Biochemist: The target is an ABC transporter from bacteria, possibly just one domain of it: MDYQLVLQFRGDSLADYDAMVALEDELRLELGDTAHVDGHDVGSGETNIFIITADPVRTFRQSKVVLERERCLGAVTAAYRRVDGEDYFAIWPGGSAKGFKIA

The starting binder is a nanobody, numbered sequentially along its chain: EVQLVESGGGTVQPGGSLRLSCEVSGTTFRIIAMGWDRQAPGKQRELVATIDLFDDTTYADSVKGRFAISRDKDKNTVYLEMNNLKPEDTAVYYCDVFLVNVSTDESEDSWGQGTQVTVSS

Here is the predicted structure of the unmutated complex.
Amino acid sequence: MDYQLVLQFRGDSLADYDAMVALEDELRLELGDTAHVDGHDVGSGETNIFIITADPVRTFRQSKVVLERERCLGAVTAAYRRVDGEDYFAIWPGGSAKGFKIA
Amino acid sequence: EVQLVESGGGTVQPGGSLRLSCEVSGTTFRIIAMGWDRQAPGKQRELVATIDLFDDTTYADSVKGRFAISRDKDKNTVYLEMNNLKPEDTAVYYCDVFLVNVSTDESEDSWGQGTQVTVSS
């Protein structure tokens, strides 16, 4: 069963497009074969990085290492959904699943 | 303030079975996912099995078909049924959880102290 994990950054929390691409590359290195960094979406005051994974909580815990190292964890909201579903479950910084949306 | 207590480890012969349990206790929390990792002497800690909010499970390839993870939501307990045990399964098994503290709405990781499983003839 595959899930979409979303790492959502406020629009002013990543410096520019190059910083986002560098972060994606660091995530790909850390996650290796365990998850697939599927792309990103920029707009409406936010940036979203999408990761396809069979274990979204473990994938987030691995990603957290990168986010802490790059000093951007404080700007991240993380949530996941089944790839064939519509309901997001927020997992970071807290569990307010019903409040998470992609703009 | 959250405590994890693993039990059910021990020594068995190859082909034997064990059932591990991990009870999560403490103040108010909501469990998002639970799982088991293991660490053999001189090796890196590795994933064994996980179970999430939807009761969807994942397993390491080395244990598929032999191990089964399950949980009891009423008791906040996760189990690992281990069948057809092999010497390679010898390790300290750690329970882990990812949870939300309901009072602070903050997510956190928590790990147990581990329980020894030894498979030898």

Where do they meet?

Structural biologist: Every structure and outcome here is computed, and none is measured. The site includes a target helix bearing Val57, Arg58, Phe60 and Arg61, strands bearing Tyr3, Tyr80, Arg82, Phe89 and Ile91, and loops around Asp55 and Gly95. The binder approaches with all three CDR loops and some framework.

Biochemist: Could Thr50Asn + Asp52Tyr give the binder a tighter hold on the target?

Structural biologist: No, a looser hold is predicted. In CDR2, Thr50 hydrogen-bonds to target Asp55, and Asp52 to target Tyr3. The changes may disrupt those bonds, but the mutant cannot be placed reliably. The starting sequence remains the working design.

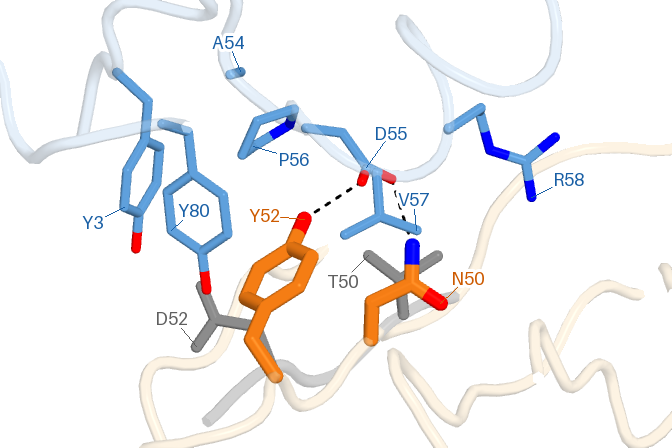
Thr50Asn + Asp52Tyr near target Tyr3 and Asp55, with old side chains gray, new ones orange and target residues blue. Dashes in these pictures mark polar contacts in a single prediction; the text goes by what most predictions agree on, which may be fewer bonds.

Biochemist: Does Phe54Leu + Phe98Tyr make this binder stickier?

Structural biologist: No, it is predicted to be less sticky. Phe54 in CDR2 lies against target Tyr3, Tyr80, Arg82 and Phe89, while Phe98 in CDR3 covers target Val57, Phe60, Arg61 and Ile91. A hydroxyl may suit that largely greasy second patch poorly, though the new pose is uncertain and either change could be responsible.

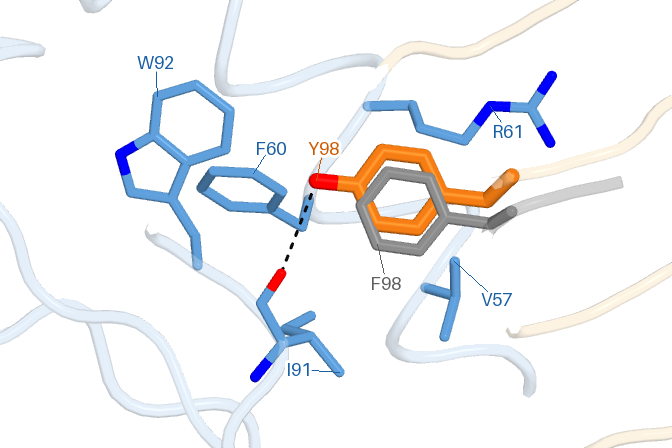
Phe98Tyr beside target Val57, Phe60, Arg61 and Ile91.

Biochemist: Gain, loss or no change from Phe54Trp?

Structural biologist: A predicted loss. No dependable pose emerges, but tryptophan's double ring may be too bulky for the spot phenylalanine occupies on the target's strands.

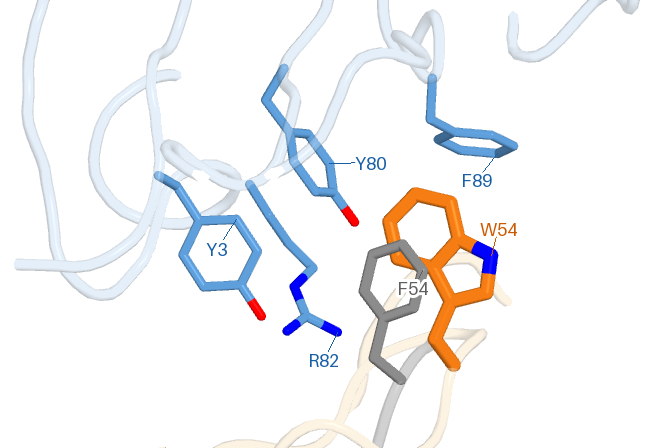
Phe54Trp among target Tyr3, Tyr80, Arg82 and Phe89.

Biochemist: Could Asp96Ser + Phe98Ser tighten the hold?

Structural biologist: No, the computed hold is far looser. Asp96 in CDR3 forms a salt bridge with target Arg61, which the binder's Phe98 also touches. Two serines remove both charge and ring, plausibly undermining the grip on the helix, although their own positions are unresolved.

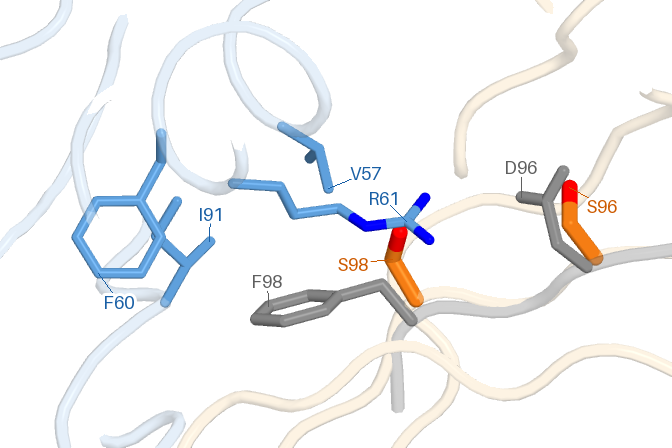
Asp96Ser + Phe98Ser laid onto the working design's pose, near target Val57, Phe60, Arg61 and Ile91.

Biochemist: Does Leu53Glu + Thr58Asn make the binder stickier?

Structural biologist: Yes, stickier in the prediction, and this becomes the working design. In CDR2, Thr58 rests on target Asp55, whereas Asn58 hydrogen-bonds to the backbone of target Ala54. Leu53 only grazes target Tyr80, and Glu53 has no lasting partner. The new bond or a more polar exposed surface might help. Meanwhile, binder Asp52 and Phe54 both lose contact with target Tyr3.

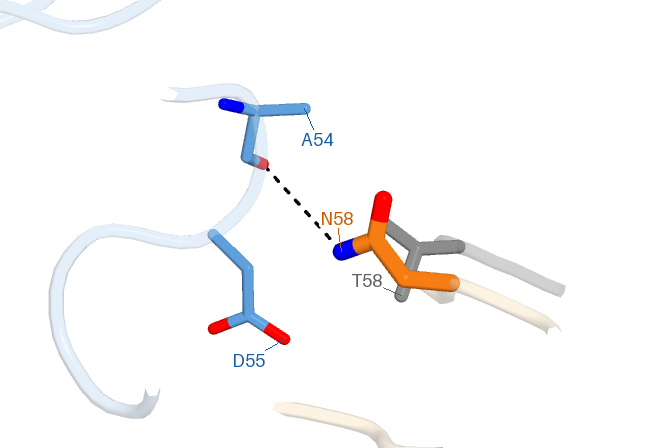
Thr58Asn beside target Ala54 and Asp55.

Biochemist: Gain, loss or no change from Asp52Leu?

Structural biologist: A predicted gain, so it joins the working design. Asp52 by now has no stable contact, while leucine nestles against target Tyr3, Pro56, Val57 and Tyr80. Replacing an unpaired charge with hydrocarbon probably suits this hydrophobic pocket. Binder Thr50 also settles against target Asp55, and binder Asp56 against target Tyr3.

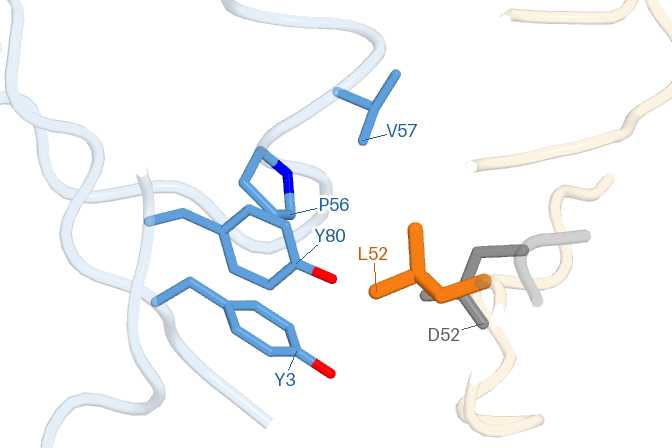
Asp52Leu among target Tyr3, Pro56, Val57 and Tyr80.

Biochemist: Could Phe98Met + Asp105Gln give a tighter hold?

Structural biologist: No, a much looser one is expected. Met98 stays on the helix but misses target Ile91. Asp105 in CDR3 hydrogen-bonds to target Gly95 and Ser96, and glutamine keeps only the Gly95 bond. Binder Arg30 and Ser107 also lose bonds to that loop's backbone, so the damage appears to spread.

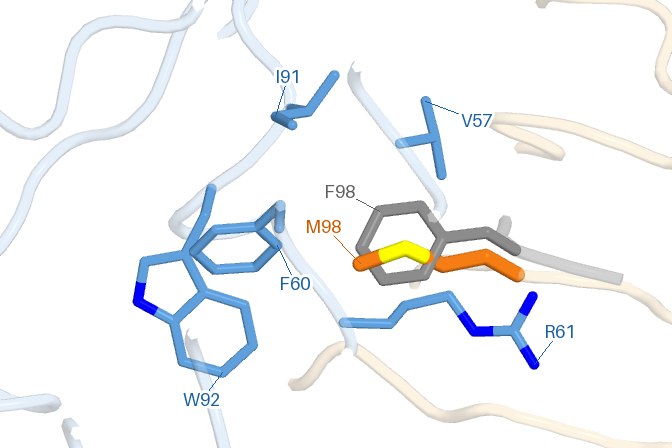
Phe98Met near target Val57, Phe60, Arg61 and Ile91.

Biochemist: Is the binder stickier with Phe98Met + Asp105Thr?

Structural biologist: No, far less sticky, as modelled. Methionine again misses target Ile91, and Thr105 touches target Gly95 without hydrogen bonding. Binder Ser107 loses its bonds to target Ile91 and Pro93. Since both methionine mutants also replace Asp105, the blame cannot be divided.

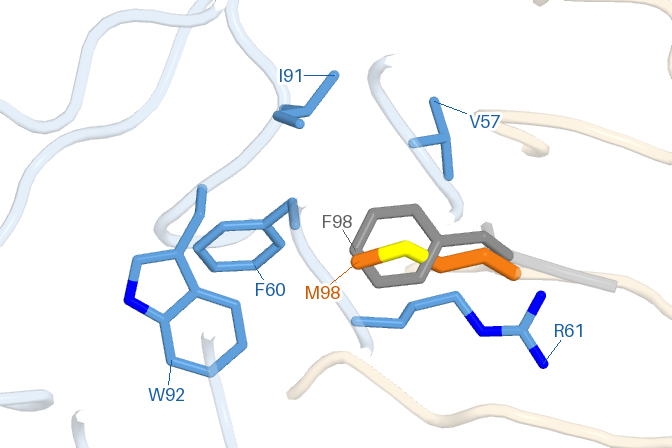
Phe98Met with target Val57, Phe60, Ile91 and Trp92.

Biochemist: Gain, loss or no change from Arg30Lys?

Structural biologist: A large predicted loss. Arg30 in CDR1 hydrogen-bonds to the backbone of target Gly95, while lysine finds no consistent partner. Binder Phe98 also leaves target Ile91, and binder Asp105 loses its bonds to target Ser96. Charge alone seems insufficient, and arginine's reach and broad hydrogen-bonding tip probably matter.

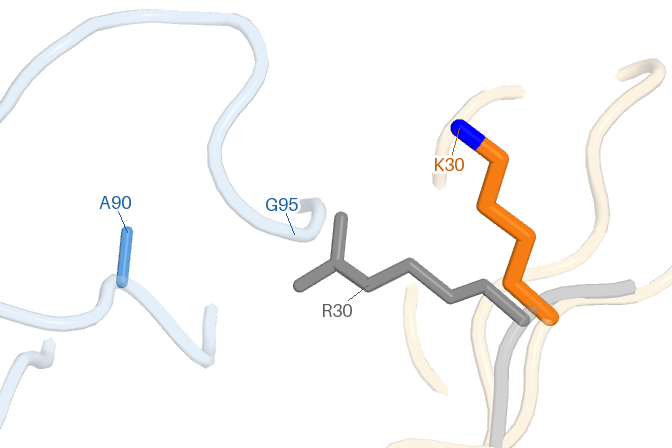
Arg30Lys near target Ala90 and Gly95.

Biochemist: Could Asp56Val + Asp105Gln strengthen the hold?

Structural biologist: No, the predicted hold is far weaker. Asp56 in CDR2 hydrogen-bonds to target Tyr3 and pairs with target Arg82, but nonpolar valine merely leans on the tyrosine. Gln105 bonds to the backbone of target Gly94 in place of Gly95 and Ser96. Giving up polar anchors in two regions probably explains the drop.

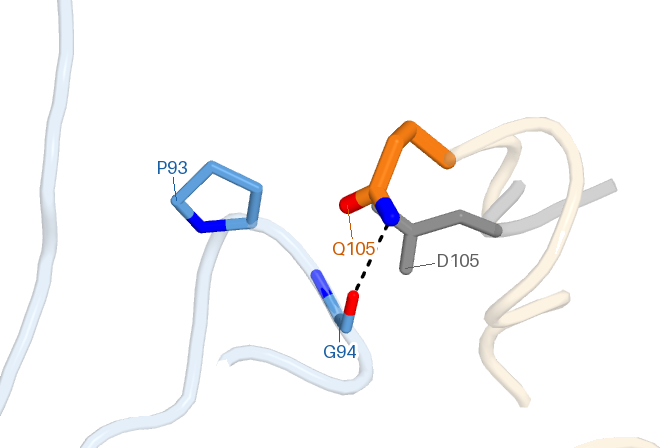
Asp105Gln near target Pro93 and Gly94, with the old binder laid onto the new pose.

Biochemist: Does Leu52Arg + Asp109Glu make it stickier?

Structural biologist: No, much less sticky by prediction, with no trustworthy pose. Arginine would bring bulk and charge into the hydrophobic pocket that Leu52 fills. Asp109 in CDR3 forms salt bridges with target Arg61 and Lys64, and the longer glutamate might upset their geometry.

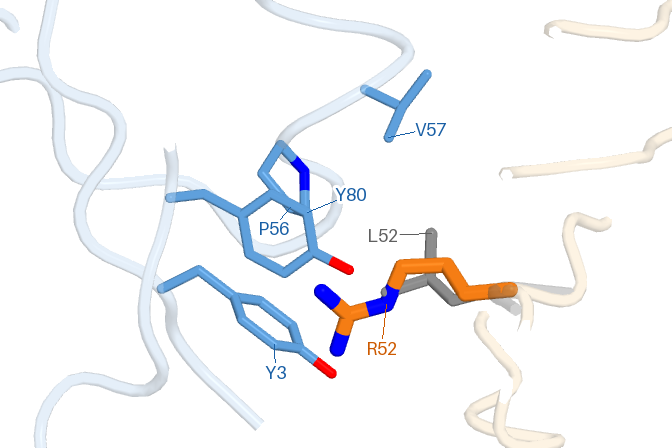
Leu52Arg laid onto the working design's pose, among target Tyr3, Pro56, Val57 and Tyr80.

Biochemist: Gain, loss or no change from Asp56Tyr + Phe98His?

Structural biologist: A large computed loss. Tyr56 lies against target Arg82, without the salt bridge or the bond to target Tyr3. His98 touches target Val57 and Ile91 and bonds to the latter's backbone, but leaves Phe60 and Arg61. The new bond apparently cannot repay the lost packing and charge pairing.

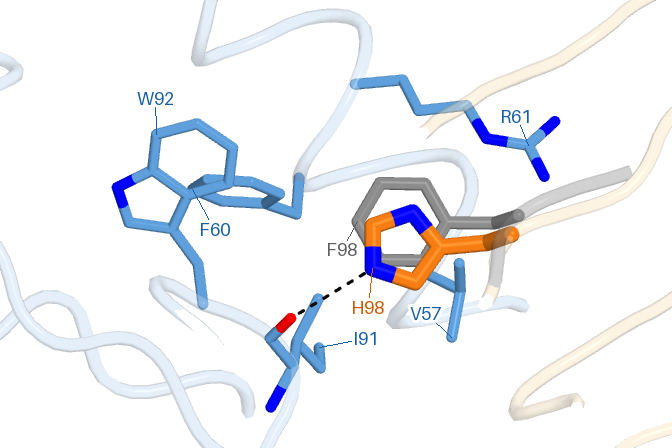
Phe98His beside target Val57, Phe60, Arg61 and Ile91.

Biochemist: Could Leu52Phe give a tighter hold?

Structural biologist: No, the modelled hold is looser. Phenylalanine keeps leucine's contacts with target Tyr3, Pro56 and Val57 but trades Tyr80 for Asp55. Both side chains are hydrophobic, so the pocket seems to prefer leucine's smaller, branched shape.

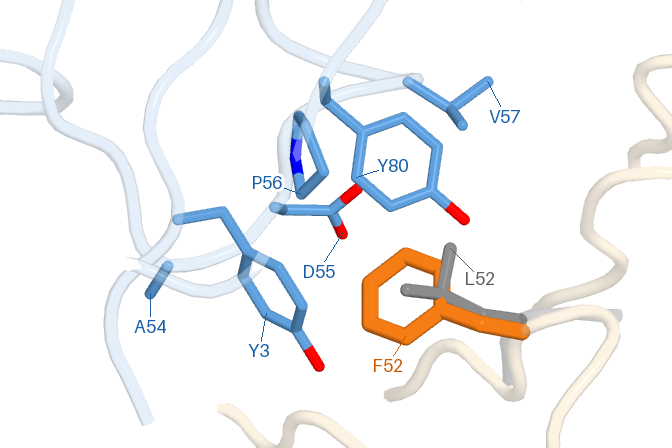
Leu52Phe among target Tyr3, Asp55, Pro56, Val57 and Tyr80.

Biochemist: Does Arg30Ile + Val100Tyr make the binder stickier?

Structural biologist: No, it is expected to be less sticky. In CDR3, Tyr100 presses on target Gly94 and Gly95, which valine only brushes. But Ile30 cannot make arginine's hydrogen bond to target Gly95, and binder Asp105 loses its bond there too. Those losses may outweigh the extra packing.

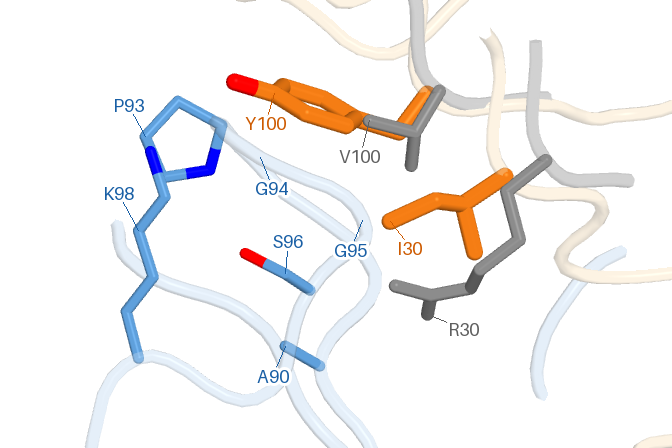
Arg30Ile + Val100Tyr near target Gly94, Gly95 and Ser96.

Biochemist: Gain, loss or no change from Asn58Asp + Phe98Gly?

Structural biologist: A large predicted loss. In the working design Asn58 now just skims target Ala54 and Asp55, and an aspartate could repel the latter. Glycine removes the whole Phe98 side chain from the hydrophobic patch. Both explanations are tentative, because the mutant's placement is unclear.

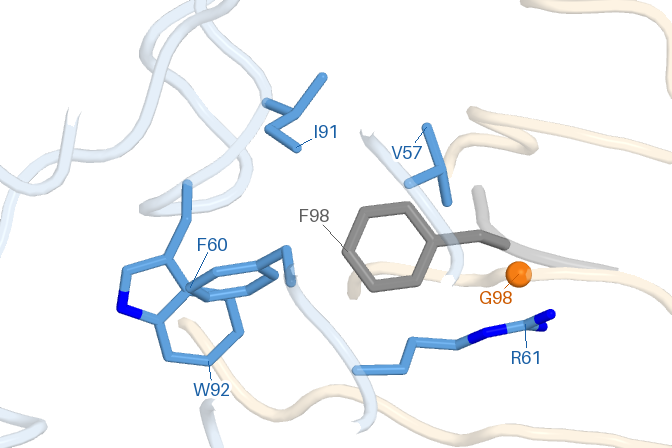
Phe98Gly near target Val57, Phe60, Arg61 and Ile91.

Biochemist: Could Phe98Asp + Asp105Ser tighten the hold?

Structural biologist: No, a far looser hold is predicted. Asp98 forms a salt bridge with target Arg61 but abandons target Phe60 and Ile91, while Ser105 makes none of aspartate's hydrogen bonds to the target loop. An extra ion pair seems poor compensation for both.

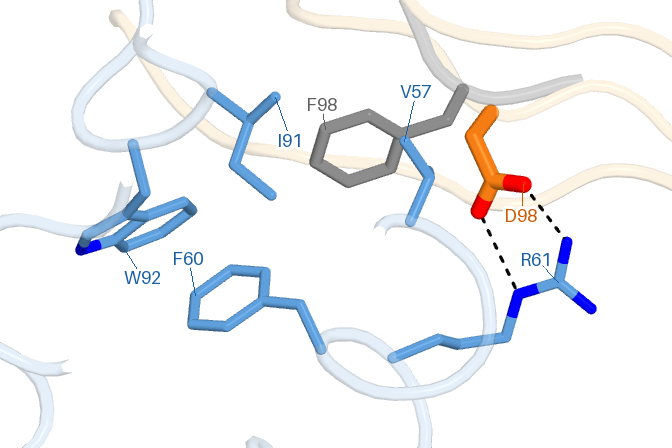
Phe98Asp beside target Val57, Phe60, Arg61 and Ile91.

Biochemist: Does Phe54Met + Val100Asn make it stickier?

Structural biologist: Yes, it is predicted to be stickier, and both changes enter the working design. Phe54 by now rests only on target Phe89, whereas methionine also reaches target Tyr80 and Arg82, perhaps through its flexibility. Asn100 sits more closely on target Gly94 than valine does. Either change could supply the benefit. Binder Arg30 also switches its bond from the backbone of target Gly95 to that of Ala90.

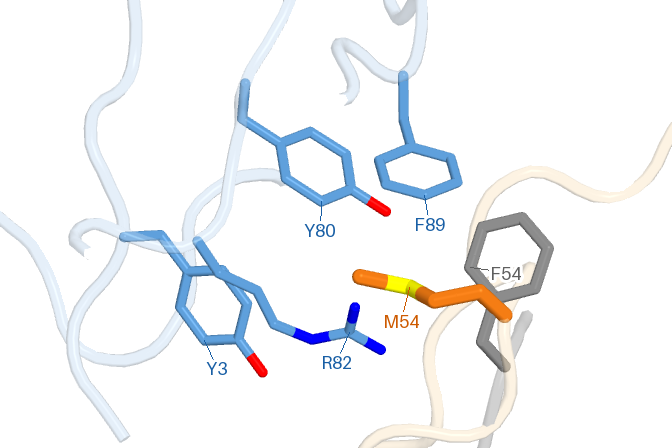
Phe54Met among target Tyr3, Tyr80, Arg82 and Phe89.

Biochemist: Gain, loss or no change from Leu99Ile + Glu106Arg?

Structural biologist: Essentially no change is predicted, so the working design stands. In CDR3, neither side chain at 99 engages the target, nor does Glu106, and Arg106 only grazes target Pro93 and Gly94. Both positions seem peripheral.

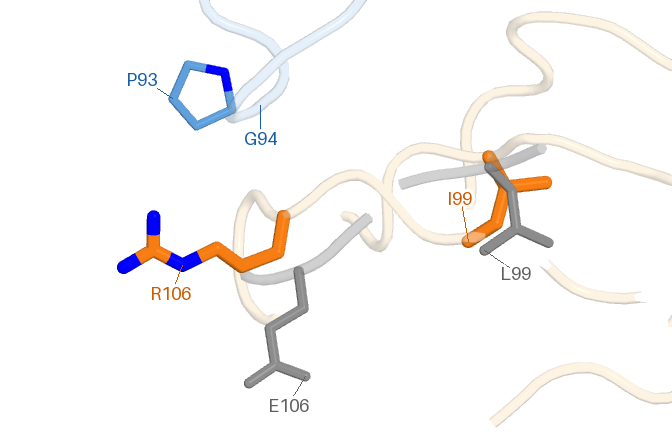
Leu99Ile + Glu106Arg with target Pro93 and Gly94.

Biochemist: Which design comes out best overall?

Structural biologist: The one carrying Asp52Leu + Leu53Glu + Phe54Met + Thr58Asn + Val100Asn, which has a confidently modelled interface and is predicted to bind far better than the start: EVQLVESGGGTVQPGGSLRLSCEVSGTTFRIIAMGWDRQAPGKQRELVATILEMDDTNYADSVKGRFAISRDKDKNTVYLEMNNLKPEDTAVYYCDVFLNNVSTDESEDSWGQGTQVTVSS

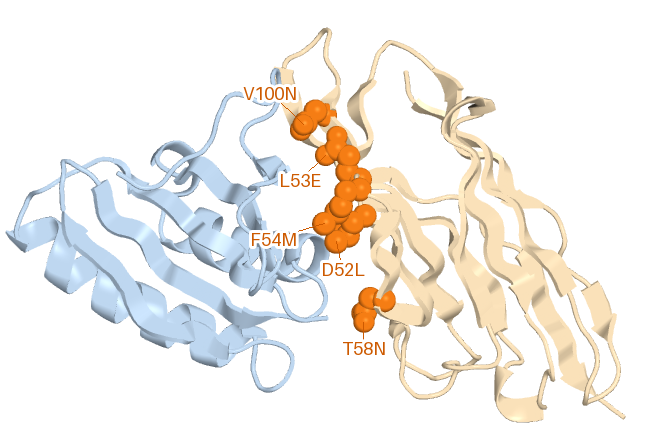
The whole final complex, with the target pale blue, the binder pale orange and side chains that differ from the start as orange spheres.

Biochemist: So what does this target want from a binder?

Structural biologist: The predictions favor well-fitted hydrophobic side chains surrounded by polar anchors. In CDR2, that means leucine at 52 for the pocket formed by target Tyr3, Pro56, Val57 and Tyr80, and methionine at 54, which is tested only together with Asn100. In CDR3, they favor Phe98 spanning the target's helix and Ile91. Every mutant replacing it fares worse, though each carries a second change.

Around that core, they favor binder Arg30 reaching the target backbone, Asp56 facing target Tyr3 and Arg82, and Asp105 at the target's Gly95 loop. Binder Asp37, Asp96 and Asp109 supply negative charge for the helix bearing target Arg58 and Arg61. Of these anchors, only Arg30 is tested alone.

The predictions argue against lysine at binder position 30, phenylalanine or an unpaired charge at 52 and tryptophan at 54, and against trading away the Phe98 ring or the anchoring aspartates.